Biochemist: What are the two sequences? I have the target, dynein light chain roadblock from Pseudocrenilabrinae, as: MGEEVEAQMKRIEATKGVIGTLVVDPDGVPIRSTLDQSMTLQYAGQLRQLVVLARSAVRDIDPQNDLSALRVRSKSNEIIVVTENNYLVIGIQKLPEPDVSMGMEKKRLLG

The starting design, a 76-residue minibinder, is: SEERERELQRRNRAVERRYEEVEGQLEEVYEEMEEAGGESEESMARLRELQAQSLRYQLELLAIAVLRAENRRAMQ

Folding the sequences together gives this model.
């Protein structure tokens, strides 16, 4: 896996609120992860199952369509899964709290 | 085969175009974040949504990077 993949992984890791980034291959094997092994396996397994169901639903509704991304918002975070060529590319971001620090957050996101 | 190699090269060029498109979309999100101002609840809610949108585009760029690496391997 090339230097380009590593560079983009680091850019995402530096983004405010991001607590995890994973890449899962078509066989369901996590090939890159910023999380420990236990959490990596949990996220990879659970999200793969969810993606299978979501893709099936999208295709059953419109057979000419396909799933491209999935967003799951929970109490404490948002999980975004992008699908490409049966790879799963996963980001986990803590939900930001509304406060006066939005100016600092905006500056960091732009940098 | 020669036909298989040409198909992989066409896929690679299509992936390059898509990468440029996603980069452009991410740039537009960053520009909107820069223009978004104020401390109103509406402005802060908008910035939070732009933040999530920027992450999605960054993940798309990562997905494309993975696809590019796979395409280079297949051309070997």
């Amino acid at each position: 896996m090339g230097e380009e993949v590593e560079a983009q992984m680091k850019r995402i890791e530096a983004t405010k609120g991001v607590i995890g980034t994973l890449v899962v291959d078509p066989d369901g094997v996590p090939i890159r992860s910023t999380l420990d092994q236990s959490m990596t396996l949990q996220y990879a397994g659970q999200l793969r199952q969810l993606v299978v169901l979501a893709r099936s639903a999208v295709r059953d509704i419109d057979p000419q369509n396909d799933l491209s991304a999935l967003r799951v918002r929970s109490k404490s975070n948002e999980i975004i899964v992008v699908t490409e060529n049966n790879y799963l590319v996963i980001g986990i971001q803590k939900l930001p709290e509304p406060d006066v620090s939005m100016g600092m957050e905006k500056k960091r996101l732009l940098g | 085969s020669e036909e298989r190699e040409r198909e992989l090269q066409r896929r690679n060029r299509a992936v390059e175009r898509r990468y440029e498109e996603v980069e452009g979309q991410l740039e537009e999100v960053y520009e909107e974040m820069e223009e978004a101002g104020g401390e109103s609840e509406e402005s802060m809610a908008r910035l939070r949504e732009l933040q999530a949108q920027s992450l999605r585009y960054q993940l798309e760029l990562l997905a494309i990077a993975v696809l590019r690496a796979e395409n280079r391997r297949a051309m070997q």

Where do they meet?

Structural biologist: The binder's second helix lies across the target's first helix and its sheet. Binder Leu55, Leu59 and Leu62 cover a hydrophobic patch that includes target Ile12, Ile80, Val82 and Val89. Around it, binder Arg18, Glu49 and Arg68 form salt bridges with target Glu84, Arg71 and Glu4, respectively. All structures and outcomes here are computed, not measured.

Biochemist: With that as the working design, what does L67Y+A69S do?

Structural biologist: It comes out level in the prediction. Binder Leu67 rests against target Glu84 and Asn85, whereas tyrosine only grazes Asn85. Position 69 skims the target's N-terminus as either alanine or serine. Neither replacement is kept.

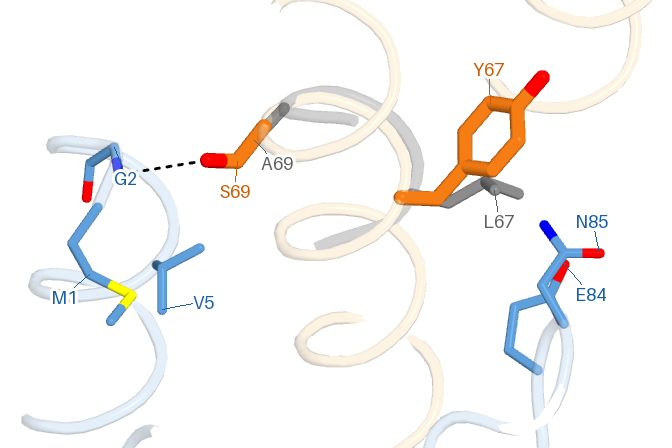
L67Y+A69S near target Met1, Glu84 and Asn85, with old side chains gray, new ones orange and target residues blue. Only one of the repeated predictions is pictured each time, with dashes for its possible hydrogen bonds; the text follows the consensus of the predictions, so the two can differ.

Biochemist: And Y30V+R48F, one in each helix?

Structural biologist: The prediction hardly moves, so both are dropped. Binder position 30 has no lasting target contact before or after. Phenylalanine at 48 leans on target Pro96 as arginine does, suggesting that either side chain can cover the proline ring.

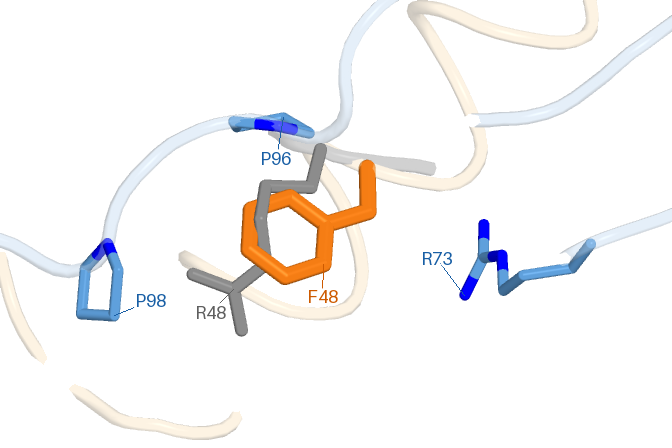
R48F beside target Arg73, Pro96 and Pro98.

Biochemist: What about L67Y+R68K?

Structural biologist: That ties with the working design, which stays. Binder Tyr67 contacts target Asn85 but gives up Glu84. Lysine at 68 preserves the positive charge and the salt bridge to target Glu4.

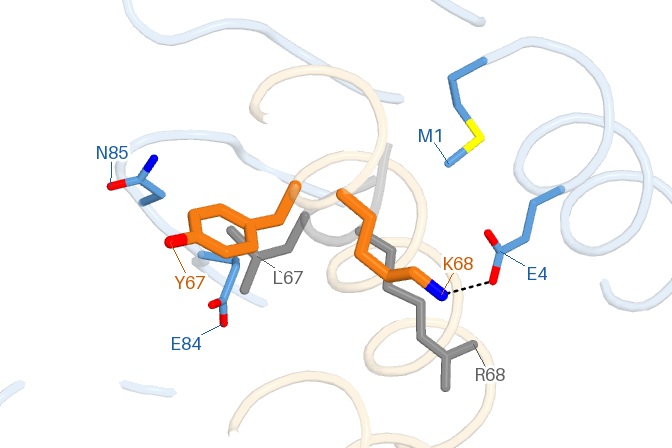
L67Y+R68K with target Glu4, Glu84 and Asn85.

Biochemist: How does R56Q fare, in the second helix?

Structural biologist: It comes out ahead in the prediction. Binder Arg56 lies against target Ala69 and Ile80. Glutamine retains the Ile80 contact and hydrogen-bonds to target Arg71, while binder Gln51 settles against target Pro96. A neutral side chain plausibly suits the neighborhood of Arg71 better than another positive charge. R56Q enters the working design.

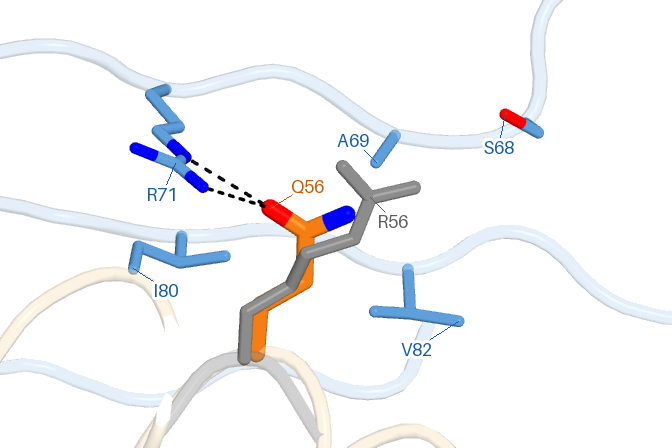
R56Q among target Ala69, Arg71 and Ile80.

Biochemist: From there, what comes of E39D+L67A?

Structural biologist: No real change, and neither is carried forward. In the binder's connecting loop, position 39 loses a faint touch on target Gly103. Alanine at 67 scarcely reaches target Asn85, so leucine's packing there appears to contribute little.

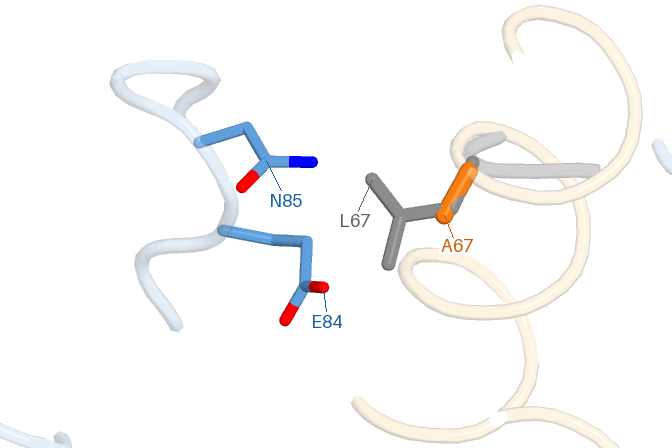
L67A opposite target Glu84 and Asn85.

Biochemist: And R72Y, near the binder's C-terminus?

Structural biologist: It draws level and is set aside. Binder Arg72 only brushes target Met1 and Glu4. Tyrosine sits against Met1, as binder Ala69 now does, but extra contact with a probably mobile chain end may be worth little.

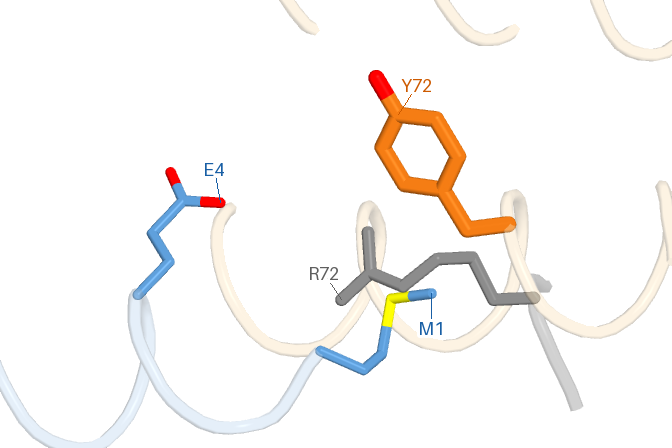
R72Y near target Met1 and Glu4.

Biochemist: What happens with A65M+L67H?

Structural biologist: The pair comes out neither ahead nor behind. Binder Met65 keeps alanine's contacts with target Glu4 and Val5 and adds Gln8, while binder His67 hydrogen-bonds to target Glu84. Losses elsewhere, including binder Leu61 against Gln8, may offset those gains. The working design stands.

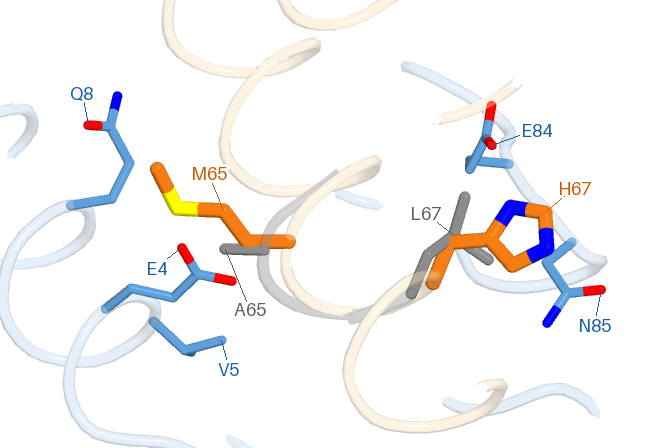
A65M+L67H with target Glu4, Val5, Gln8, Glu84 and Asn85.

Biochemist: How about Q56M+L59I?

Structural biologist: This step comes out behind in the prediction and is discarded. Binder Met56 touches target Arg71 and Ile80 but lacks glutamine's hydrogen bond. Ile59 stays in the hydrophobic patch, trading target Ile90 for Ile12, while binder Leu55, Glu60 and Ala63 each lose contact with part of the sheet. Isoleucine's branching near the backbone may disturb the fit, though the two effects cannot be separated.

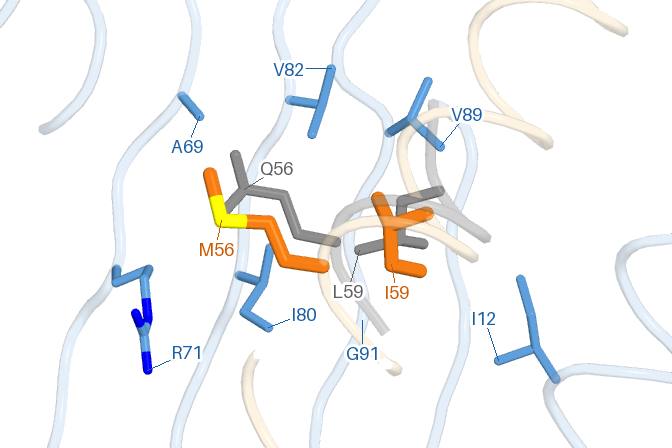
Q56M+L59I against target Ile12, Arg71, Ile80, Val82 and Val89.

Biochemist: What does G37E+G38E do in the loop?

Structural biologist: It falls far behind in the prediction and is not kept. Both binder glycines only skim target Lys106, yet the variant cannot be placed reliably on the target. Glycine permits backbone angles that most residues resist, so the pair of replacements may strain the turn between the helices.

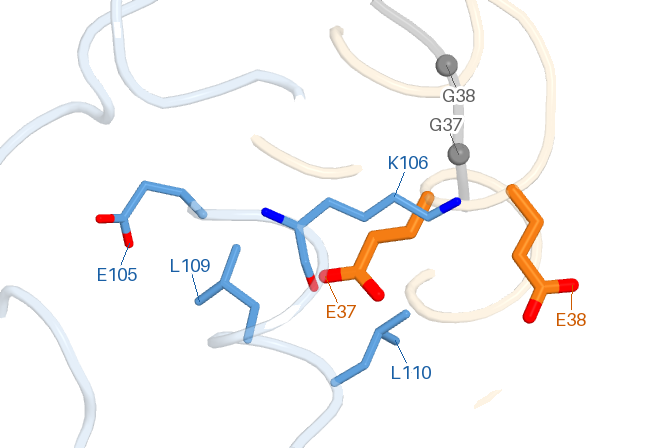
G37E+G38E laid onto the earlier design's pose, near target Glu105, Lys106, Leu109 and Leu110.

Biochemist: And G37L by itself?

Structural biologist: It also comes out far behind, so glycine stays. Binder Leu37 finds no stable partner in place of the light touch on target Lys106. Farther off, binder Arg18 loses its bridge to target Glu84, while binder Ala69 gains target Met1. That suggests an indirect effect through the loop's shape.

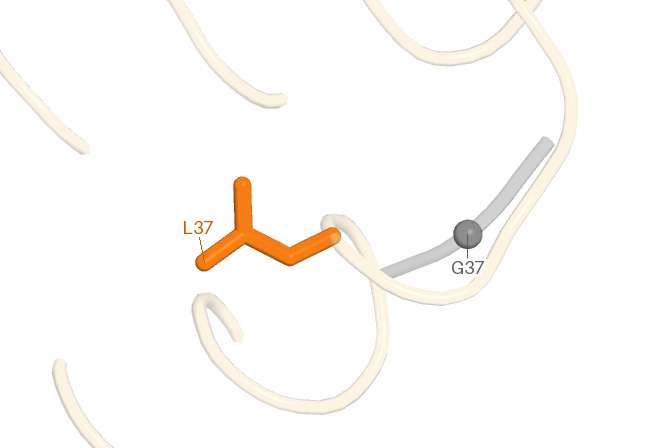
G37L, with the old binder laid onto the new pose and no target residue close enough to draw.

Biochemist: What about G37D+Q56L?

Structural biologist: That pair holds even and is not adopted. Binder Asp37 makes no persistent target contact, but aspartate may tolerate a glycine-like turn better than leucine does. Binder Leu56 keeps target Ile80 without the Arg71 hydrogen bond, and binder Gln51 bonds to the backbone of target Lys16. Unless the replacements offset each other, shedding arginine at 56 may matter more than glutamine's bond.

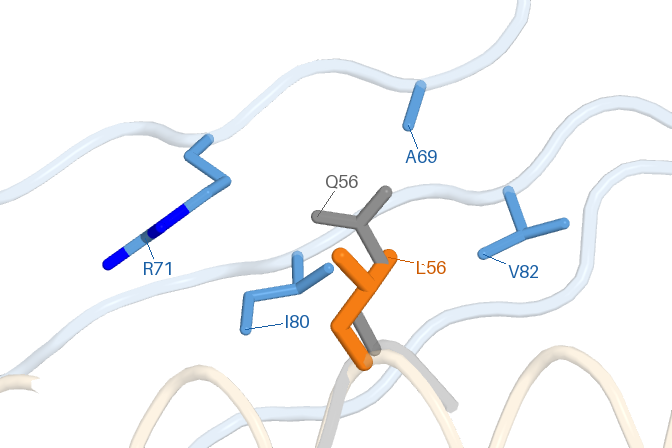
Q56L beside target Ala69, Arg71, Ile80 and Val82.

Biochemist: Where does L59K land?

Structural biologist: Far behind in the prediction, so leucine remains. Binder Leu59 nestles among target Ile80, Val82, Val89, Ile90 and Gly91, whereas the lysine variant has no trustworthy docked arrangement. The likely cost is burying a charge against a nonpolar surface.

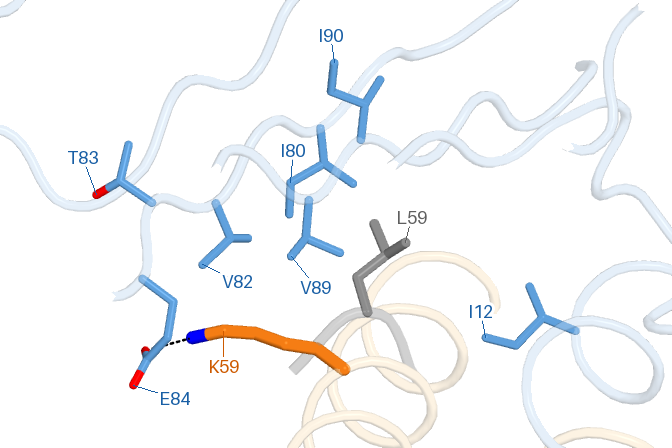
L59K with target Ile12, Ile80, Val82 and Val89.

Biochemist: And R68L?

Structural biologist: The result is much the same as the working design, which keeps arginine. Leucine gives up the salt bridge to target Glu4 and finds no steady substitute, so that peripheral bridge looks dispensable.

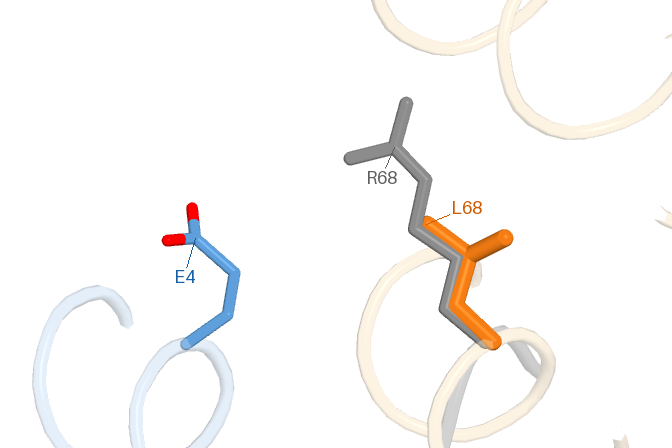
R68L opposite target Glu4.

Biochemist: What does R18K+A36E do, in the first helix?

Structural biologist: The pair comes out ahead in the prediction and joins the working design. Neither new side chain holds a target contact: position 18 loses its bridge to target Glu84, and 36 its faint touch on target Lys106. Instead, binder Arg11 pairs with Glu84, and binder Glu16 with the target's own Arg11. These rearranged charge pairs may explain the gain, but neither replacement can be credited alone.

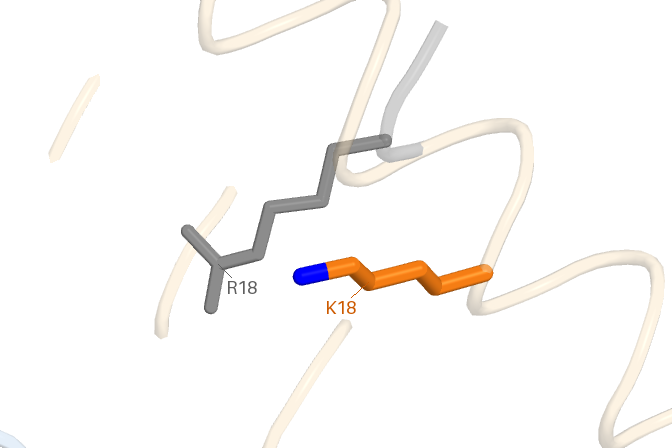
R18K, with the old binder laid onto the new pose and no target residue near enough to show.

Biochemist: On that background, how does E60D do?

Structural biologist: It makes no appreciable difference and is left out. Binder Glu60 lies against target Val82, which the shorter aspartate hardly reaches. That contact seems minor.

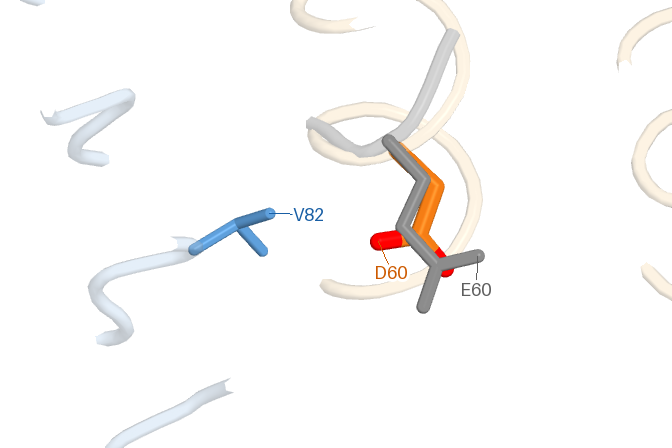
E60D next to target Val82.

Biochemist: And E39H?

Structural biologist: Another tie, so glutamate stays. Either side chain rests on target Pro98, suggesting that this loop contact does not depend on a negative charge.

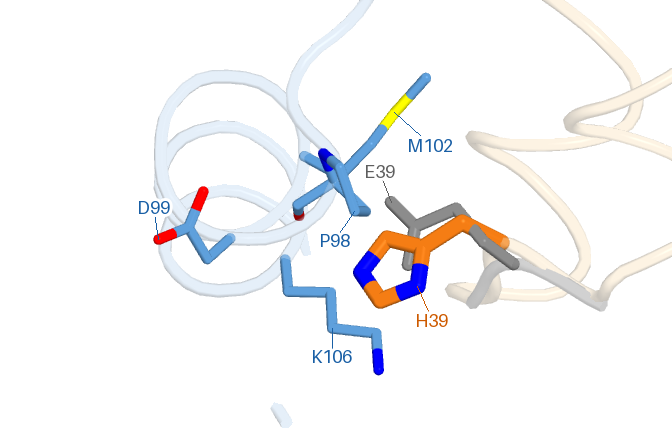
E39H near target Pro98, Asp99, Met102 and Lys106.

Biochemist: What about R68N+E70W?

Structural biologist: It comes out behind in the prediction and is rejected. Binder Asn68 loses the salt bridge to target Glu4, and Trp70 only grazes target Tyr87, against which Glu70 sits. Since R68L loses the same bridge without penalty, bulky tryptophan or asparagine's poor fit to helices may be responsible, but this step isolates neither.

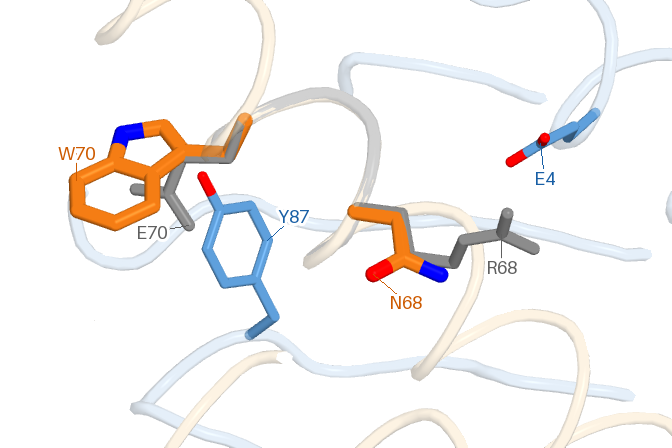
R68N+E70W with target Glu4 and Tyr87.

Biochemist: Which design is best overall?

Structural biologist: The one carrying R18K+A36E+R56Q, which comes out far ahead of the start in the prediction and has a confidently modelled interface. Its sequence is: SEERERELQRRNRAVERKYEEVEGQLEEVYEEMEEEGGESEESMARLRELQAQSLQYQLELLAIAVLRAENRRAMQ

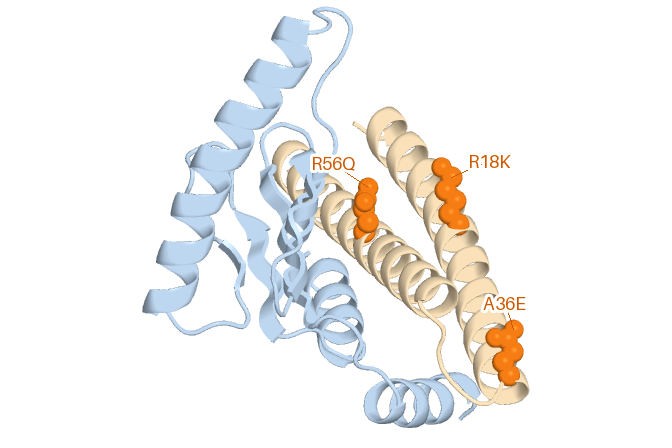
The final complex, with the target pale blue, the binder pale orange and side chains that differ from the start as orange spheres.

Biochemist: So what does this target want from a binder?

Structural biologist: The predictions favor a helix with a nonpolar face: binder Leu55 and Leu59 on the target's sheet, and Leu62 and Val66 between that sheet and its first helix. Alongside them, binder Gln58 hydrogen-bonds to target Gln8 and Thr15, and a neutral glutamine at 56 suits target Arg71. They also favor binder Lys18 and Glu36 together, accompanied by salt bridges from binder Arg11 and Glu16.

Binder positions 39, 48, 67 and 72 accept the alternatives tried without gaining from them. What the predictions disfavor is lysine at 59, the pairs Q56M+L59I and R68N+E70W, and leucine at 37 or glutamates at both 37 and 38, where keeping glycine is the safest choice.